# Tuning a minibinder against a streptococcal IPExxxVDY protein

The target is an IPExxxVDY family protein from Streptococcus.

Target sequence: MLGIELRIAINELVVIDRLLKLLDTSHQIDHSHFFYRNVDMDYSETINWKEYFSTPATGYLHLKRIFLGEYIEDAIIIISGNEDKVDFIIEFQAESLTNKEIKNIKNFILESDMSISDKDIEVFYEEY

Starting binder: MKLIRELIKQLKELAEKIYELKKKLKSGGPSSKTEKELKEYKKEFEKHQDDFWEARKERRKKQ

Predicted structure:
Amino acid sequence: MLGIELRIAINELVVIDRLLKLLDTSHQIDHSHFFYRNVDMDYSETINWKEYFSTPATGYLHLKRIFLGEYIEDAIIIISGNEDKVDFIIEFQAESLTNKEIKNIKNFILESDMSISDKDIEVFYEEY
Amino acid sequence: MKLIRELIKQLKELAEKIYELKKKLKSGGPSSKTEKELKEYKKEFEKHQDDFWEARKERRKKQ
Repeated sequence: MLGIELRIAINELVVIDRLLKLLDTSHQIDHSHFFYRNVDMDYSETINWKEYFSTPATGYLHLKRIFLGEYIEDAIIIISGNEDKVDFIIEFQAESLTNKEIKNIKNFILESDMSISDKDIEVFYEEY
Repeated sequence: MKLIRELIKQLKELAEKIYELKKKLKSGGPSSKTEKELKEYKKEFEKHQDDFWEARKERRKKQ
């Protein structure tokens, strides 16, 4: 079993909402934590990301499933950053991950017209 | 690599505990004991966020 992490460097904050839509998350959130000024908020489509990341912050989503070219169950999304840079991180499990599958996952994201380039996407994985 | 995955696992476990405590407050009404536990887990979650941020900075340096 592999733990897989996709790290996407966010160049424009509007991309965050576009990624969440691309991954088909809107009715799949099991629970979430978006800490802001000592308050734990749930995810909302009305979050002002510029205000949220004006200080260092990390948001967490547990998804029942996401779409990444195919449906993946039990995924985690972490959105973490500050005023200078933000990362969008997708974590899930799979039995295997070939170079072709990595390329397919990257292409799914790259073809979405979100100002994301190949160099913005890193894939990490380890066996457990 | 294993360090980052372990930090994500710990964040997931903390998130689950926070979620369960929030459900207790919603269904069982006010409880100072539960609110204190929730505050402690929120602090721990924030500390793990800092550690996660630092580990990610180290990965970026190696690029």

Every structure and binding verdict here comes from computation, not experiment.

## Design 1: K2S, I18M, R56I

Binder K2 has no steady partner, I18 rests on target H33, and R56 pairs with target E5 and D87 beside the positive R7. Do K2S, I18M and R56I make a better binder?

Yes, it is predicted to be better, and becomes the parent sequence. Binder S2 grazes target E126, M18 reaches F35 as well as H33, and I56 brushes D87 and I89. Broader packing and less charge repulsion may outweigh the lost salt bridges, though no mutation is tested alone.

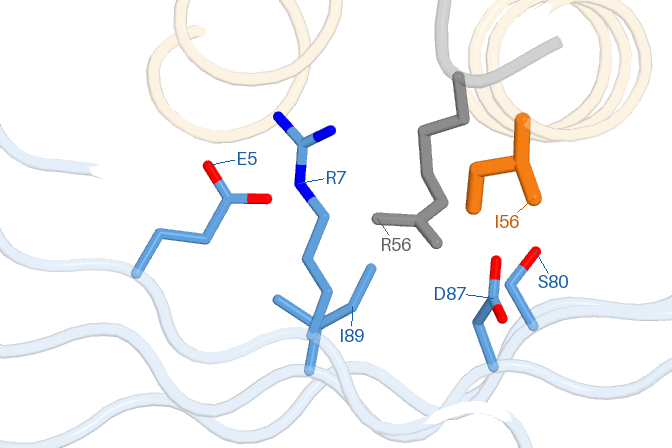
R56I, with the old side chain gray, the new one orange, and target E5, R7, D87 and I89 blue. Dashes in these pictures mark polar contacts in a single prediction; the description keeps to bonds found in a majority of the models.

## Design 2: R5E, Q49D

Binder R5 forms salt bridges with target E91 and E126, while Q49 hydrogen-bonds to the backbone of target T58. Is R5E with Q49D an upgrade?

No, it is a steep predicted downgrade, with no reliable placement on the target. Putting a negative charge beside two target glutamates plausibly turns attraction into repulsion, and Q49D may contribute too.

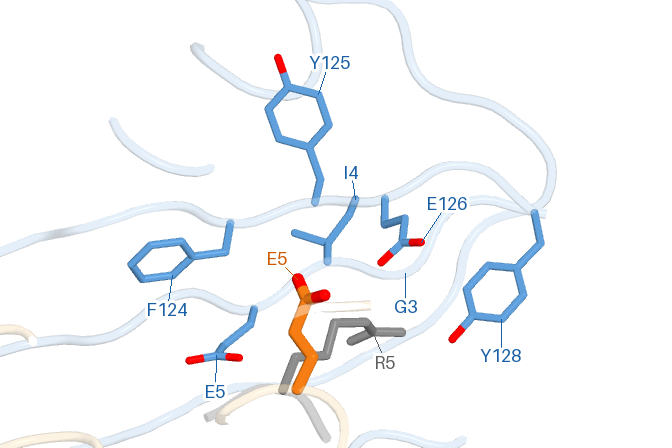
R5E near target G3, E5, E126 and Y128.

## Design 3: I4K, E16D, Q49R

Binder I4 grazes target E5, E16 lightly touches target H31 and H62, and Q49 bonds to target T58. How do I4K, E16D and Q49R affect the binder?

It is expected to underperform the parent sequence badly. No convincing complex emerges, so the contacts cannot say which mutation is responsible.

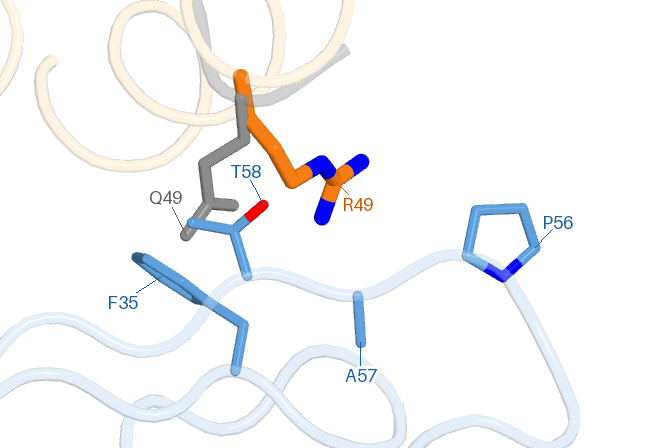
Q49R beside target F35, P56, A57 and T58.

## Design 4: M1S, L11F, A15I, E16R

Binder A15 sits against target Y60 and makes a backbone hydrogen bond to target H33. Binder M1, L11 and E16 make only glancing contacts. If the parent sequence acquires M1S, L11F, A15I and E16R, which way does binding move?

Sharply downward, in the prediction, and the binder's position becomes uncertain. Larger side chains at 11 and 15 may crowd target Y60 and hold the helix away.

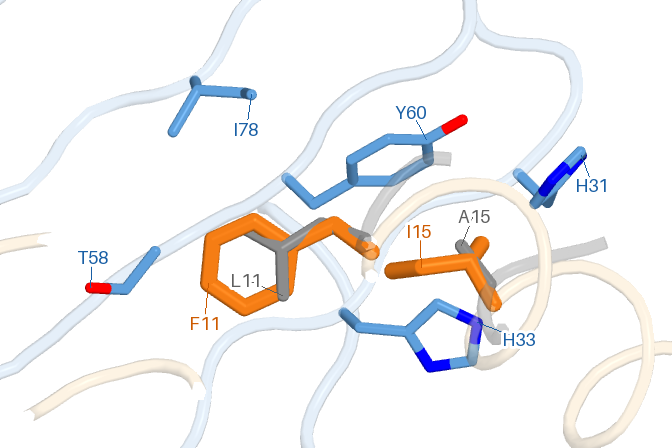
A15I and L11F with target H33, Y60 and I78.

## Design 5: I8E, E46D

Binder I8 lies against target I78 and E91, while E46 skims target F35. Which binds more tightly, the I8E and E46D variant or the parent sequence?

The parent sequence, by a wide predicted margin. The variant finds no dependable fit. I8E is the likelier cause, since it swaps hydrophobic packing for a negative charge next to target E91.

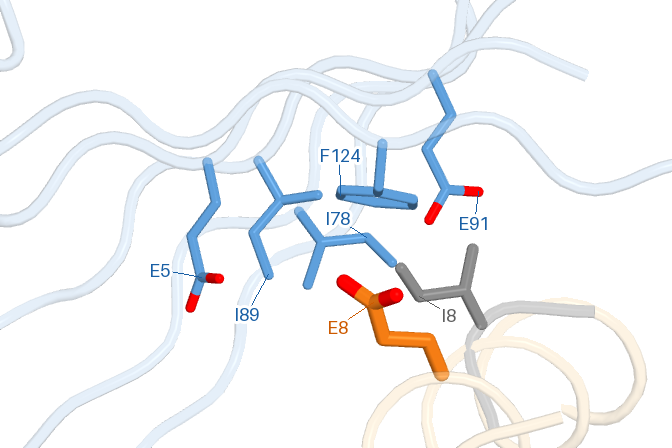
I8E among target I78, I89 and E91.

## Design 6: A15Y, Q49S

Binder A15 nestles by target H33 and Y60, and Q49 reaches target T58. Is the version with A15Y and Q49S a better binder?

No, it is modelled as much poorer, without a clear binding mode. Tyrosine may be too large for the alanine's space, and serine too short to reach target T58.

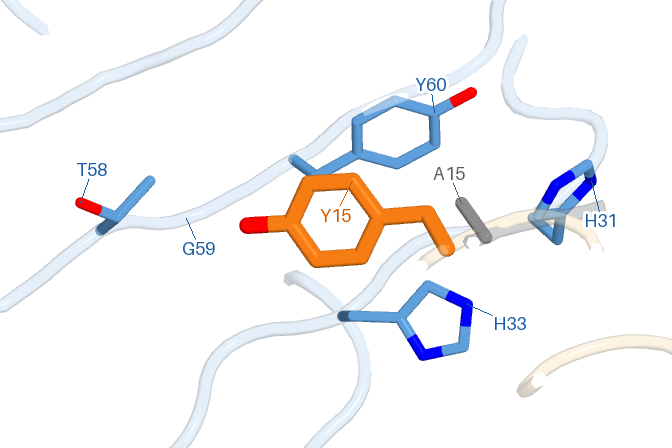
A15Y near target H31, H33 and Y60.

## Design 7: R5E, F45I, E46Q, R59M

Binder R5 pairs with target E91 and E126, and R59 with target E122. Binder F45 meets target H33, F35 and Y60, while E46 just reaches that F35. Do R5E, F45I, E46Q and R59M add up to an upgrade?

No, they give a large computed downgrade and no trustworthy pose. Removing two arginines from acidic partners while giving up an aromatic ring probably weakens several sites at once.

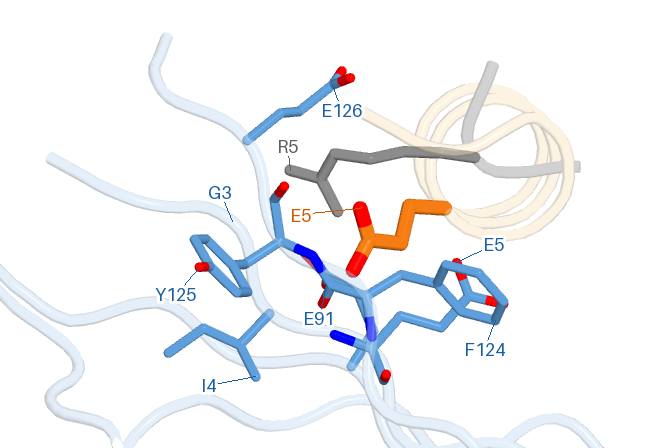
R5E, laid onto the earlier design's pose, near target E5, E91 and E126.

## Design 8: R5M, R59L

Besides their salt bridges, binder R5 leans on target G3 and E126, and R59 on target F124. How does the binder fare with R5M and R59L?

It is predicted to underperform the parent sequence, and its placement is unresolved. Both replacements can pack but carry no charge, suggesting that at least one arginine supplies more than bulk.

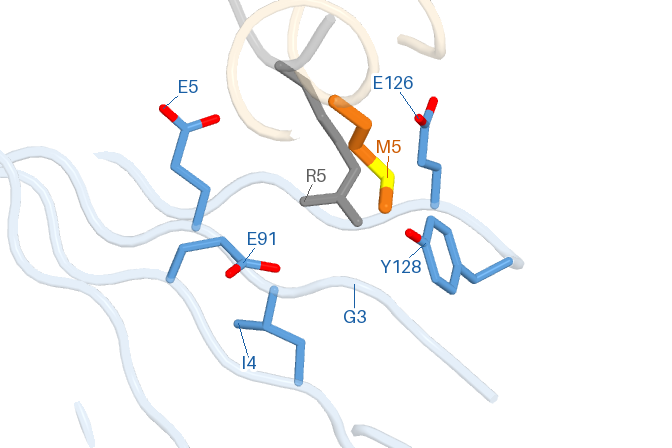
R5M beside target G3, E91, E126 and Y128.

## Design 9: I4L, K12R, K22V, R60H

Binder I4 skims target E5, and K12 rests on target I76. Binder K22 pairs with target D40, and R60 with target D87 near K85. Where would I4L, K12R, K22V and R60H take binding?

Downward, according to the prediction, with no settled arrangement. Losing the salt bridges at 22 and 60 seems a likelier cause than the two conservative swaps.

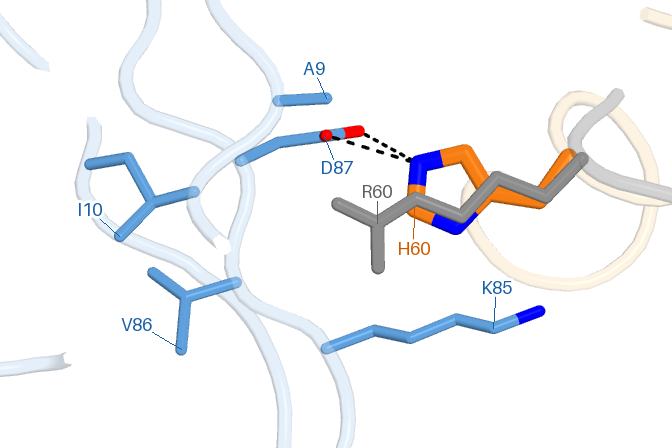
R60H near target K85, V86 and D87.

## Design 10: A15L, E16A, M18L, F45W

Binder A15, M18 and F45 together cover target H33, F35 and Y60, while E16 grazes target H31 and H62. Which holds tighter, the parent sequence or the variant with A15L, E16A, M18L and F45W?

The parent sequence is predicted to, by far. The variant has no well-defined pose, perhaps because leucine at 15 and tryptophan at 45 overfill the same aromatic patch.

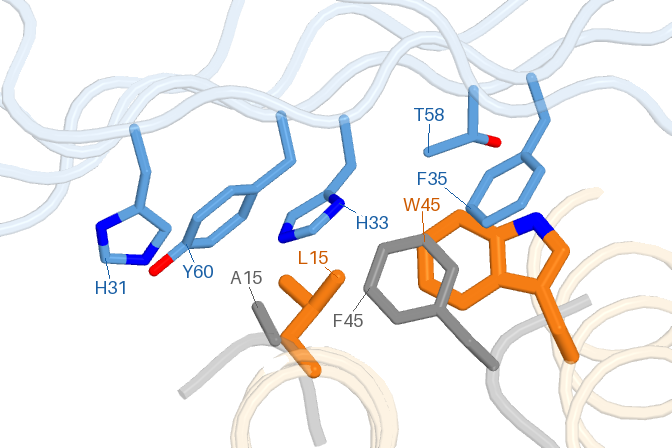
F45W and A15L with target H33, F35 and Y60.

## Design 11: K12R, A15G, Y19H, K62A

Binder K12 touches target I76, A15 meets target H33 and Y60, and Y19 lies on target H31. Binder K62 has no lasting contact. Do K12R, A15G, Y19H and K62A give a better binder?

Yes, it is computed to be better, and all four mutations enter the parent sequence. Binder R12 keeps target I76, adds salt bridges to D74 and E91, and hydrogen-bonds to the D74 backbone. Binder G15 retains the backbone bond to target H33, H19 stays on H31, and A62 remains free.

The arginine's network may drive the gain, although it is not isolated, and design 9 also contains K12R. There are apparent costs: binder Q49 loses its hydrogen bond, and E16 approaches the like-charged target D30.

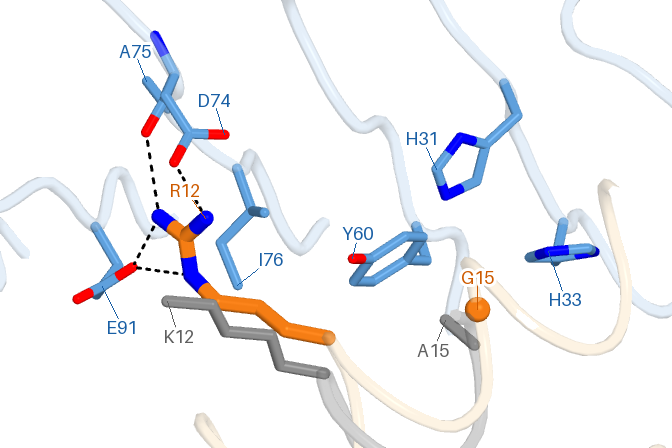
K12R and A15G with target H33, D74, I76 and E91.

## Design 12: R12L, E16A, E46T, Q63N

Binder R12 bridges target D74 and E91. Binder E16, E46 and Q63 touch target H31, F35 and F124, respectively. Are R12L, E16A, E46T and Q63N an upgrade?

No, the prediction is a major downgrade, lacking a credible pose. Leucine cannot reproduce the arginine's salt bridges or hydrogen bond, which may explain much of the loss.

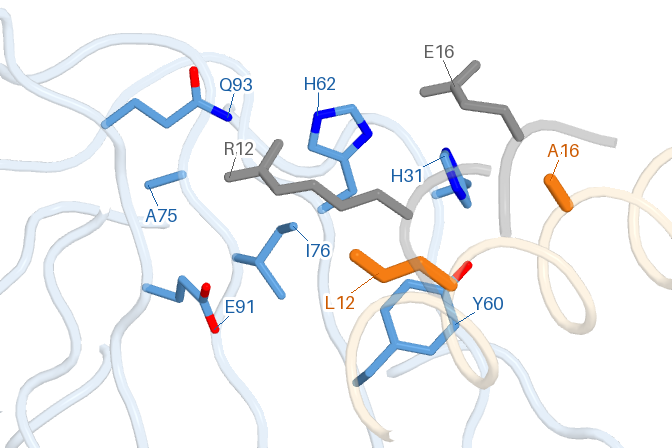
R12L and E16A near target H31, H62, I76 and E91.

## Design 13: L11M, Q49E, F52D, R60Q

Binder L11 brushes target Y60 and I78, Q49 touches target T58, F52 covers target I78 and I89, and R60 pairs with target D87. What do L11M, Q49E, F52D and R60Q do?

The variant is expected to fall far behind the parent sequence, and cannot be placed reliably. F52D is a natural suspect, as a charged aspartate is poorly suited to lying against two isoleucines.

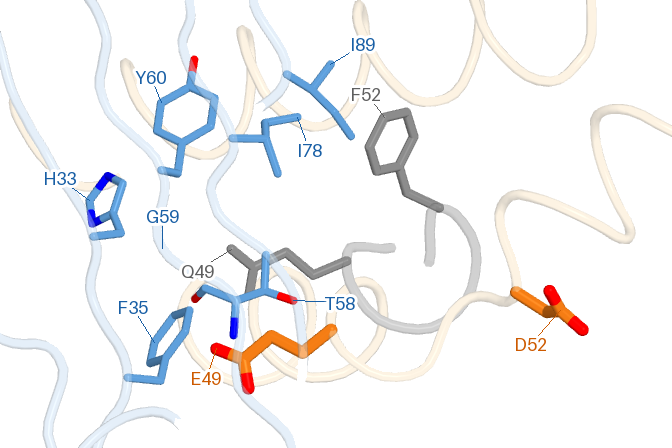
Q49E and F52D, laid onto the earlier design's pose, with target T58, I78 and I89.

## Design 14: E16L, F45L, E46W

Binder E16 touches target H31 near D30, F45 spans target H33, F35 and Y60, and E46 rests on target F35. With E16L, F45L and E46W, which direction would binding move?

Far downward, as modelled. Binder L16 only grazes target H31, L45 keeps H33 and F35 but loses Y60, and W46 lies on N38. Binder F52 gains target S80. Thinner coverage of the aromatic patch may account for the drop.

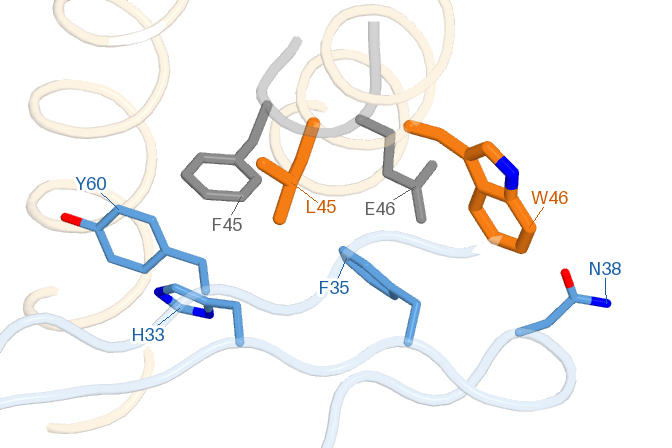
F45L and E46W with target H33, F35, N38 and Y60.

## Design 15: R5W, E16M, K22P, R59Q

Binder R5 pairs with target E91, K22 with target D40 and D42, and R59 with target E5. Binder E16 touches target H31. Which binds more tightly, the R5W, E16M, K22P and R59Q variant or the parent sequence?

The parent sequence has a large predicted lead, and the variant shows no clear docking position. Three positive charges disappear, and proline may also distort the first helix.

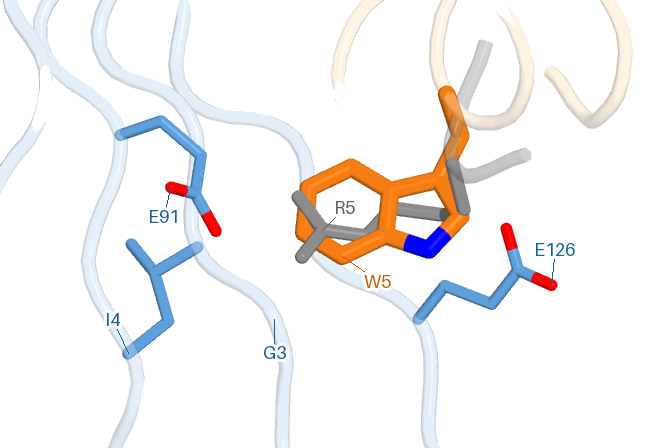
R5W beside target G3, I4, E91 and E126.

## Design 16: F45W, I56T, R59Y, R60E

Binder F45 occupies the aromatic patch and I56 grazes target R7, while binder R59 and R60 pair with target E5 and D87, respectively. Is the binder better with F45W, I56T, R59Y and R60E?

No, it is predicted to be far poorer, with its pose in doubt. Glutamate at 60 could repel target D87, and tryptophan may fit badly at 45.

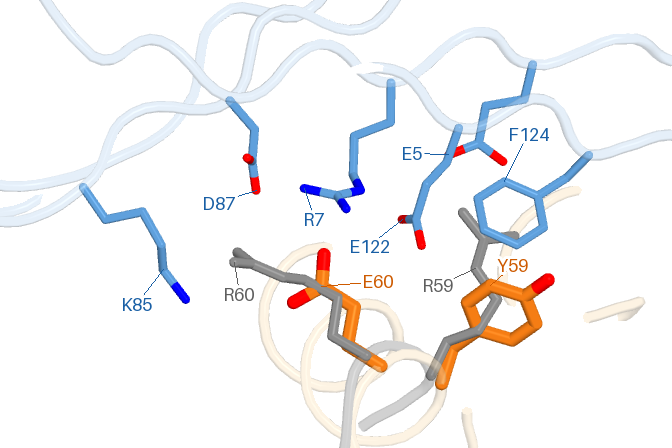
R60E and R59Y, laid onto the earlier design's pose, near target E5, R7, D87 and F124.

## Design 17: I4H, R5K, R60S

Binder I4 skims target E5, R5 pairs with target E91, and R60 pairs with target D87 near R7 and K85. Is the combination of I4H, R5K and R60S an upgrade?

No, it is a severe computed downgrade. Binder H4 gains a hydrogen bond to target E5, but K5 lies on target E126 and Y128 without the E91 bridge, and S60 only brushes target R7 and E122. The lost salt bridges probably outweigh the new bond, and charge alone may not suffice at position 5.

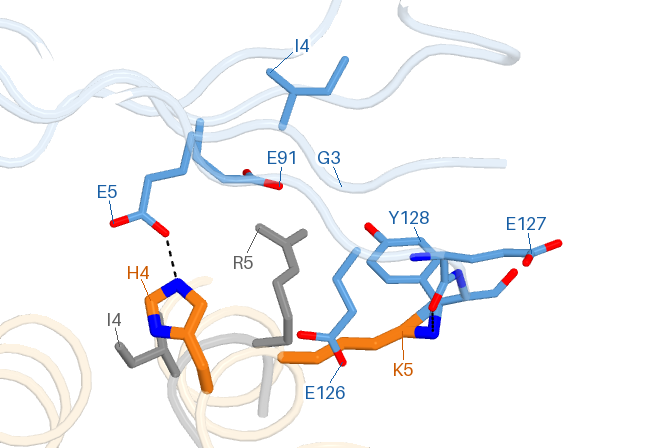
R5K and I4H with target E5, E91, E126 and Y128.

## Design 18: Q49R, I56L

Binder Q49 rests on target T58, and I56 has only a light contact with target R7. How do Q49R and I56L affect the binder?

It is predicted to outperform the parent sequence by a wide margin, and takes its place. Binder R49 hydrogen-bonds to target T58, L56 settles on target F124, and W53 gains target I89. Binder R59 switches from target E5 to E126, R60 moves clear of target K85, and E46 leaves target F35.

The second helix seems to seat better overall. Q49R also appears in design 3, so its value may depend on the accompanying residues.

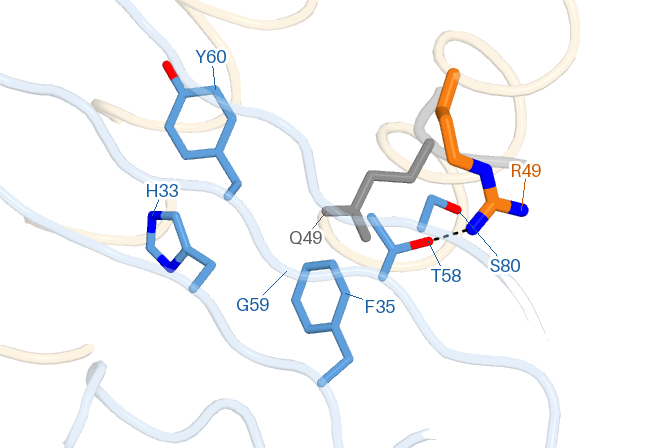
Q49R near target F35, T58 and Y60.

## Design 19: K9L, R59N

Binder K9 has no steady partner, while R59 lies on target F124 and pairs with E126. If the parent sequence gains K9L and R59N, where does binding go?

Steeply downward, in the prediction. Binder L9 remains free and N59 just reaches target E122. Binder R5 loses its contacts with target G3, E5 and E91, and new links from binder S2 to target E126 and binder R60 to target E5 apparently cannot compensate. R59N is the likelier cause, with effects that seem to spread to the other helix.

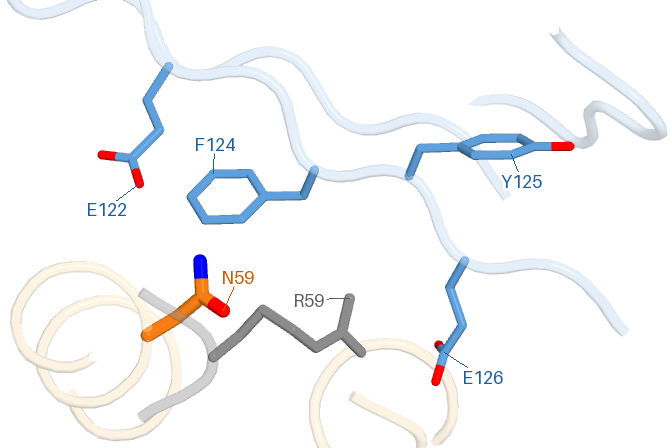
R59N beside target E122, F124 and E126.

## What this target wants from a binder

Design 18 is the best overall, with far better predicted binding than the start and a confidently modelled interface. It carries K2S, K12R, A15G, I18M, Y19H, Q49R, R56L and K62A.

Final binder: MSLIRELIKQLRELGEKMHELKKKLKSGGPSSKTEKELKEYKKEFEKHRDDFWEALKERRKAQ

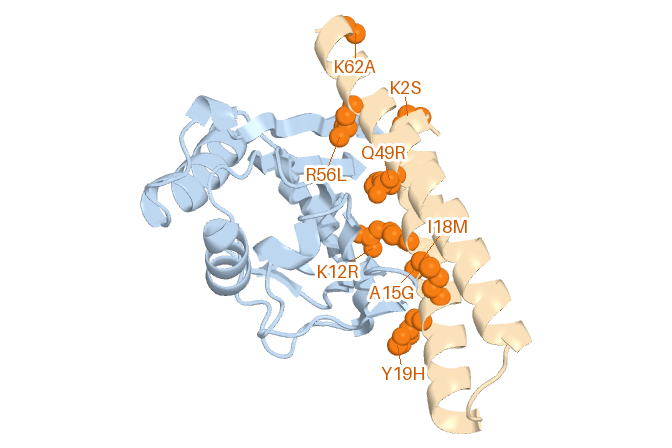
The final complex, with the target pale blue, the binder pale orange and side chains that differ from the start as orange spheres.

The predictions favor positive side chains facing the target's acidic residues: binder R5 at target E5 and E91, R12 at D74 and E91, K22 at D40 and D42, R59 at E126, and R60 at E122. At binder position 49, they favor a long hydrogen-bond donor that reaches target T58.

They also favor close hydrophobic packing. Binder M18 and F45 cover the target's H33, F35 and Y60 patch, with a tiny residue at binder position 15 alongside. Binder F52 and W53 share target I89, L56 meets target F124, and I8 lies against target E91.

Designs fare worse when they add bulk at binder position 15, put acids at 8 or 52, or replace F45 or the salt-bridging residues. Because every design changes several residues together, these preferences are inferences from combinations of mutations.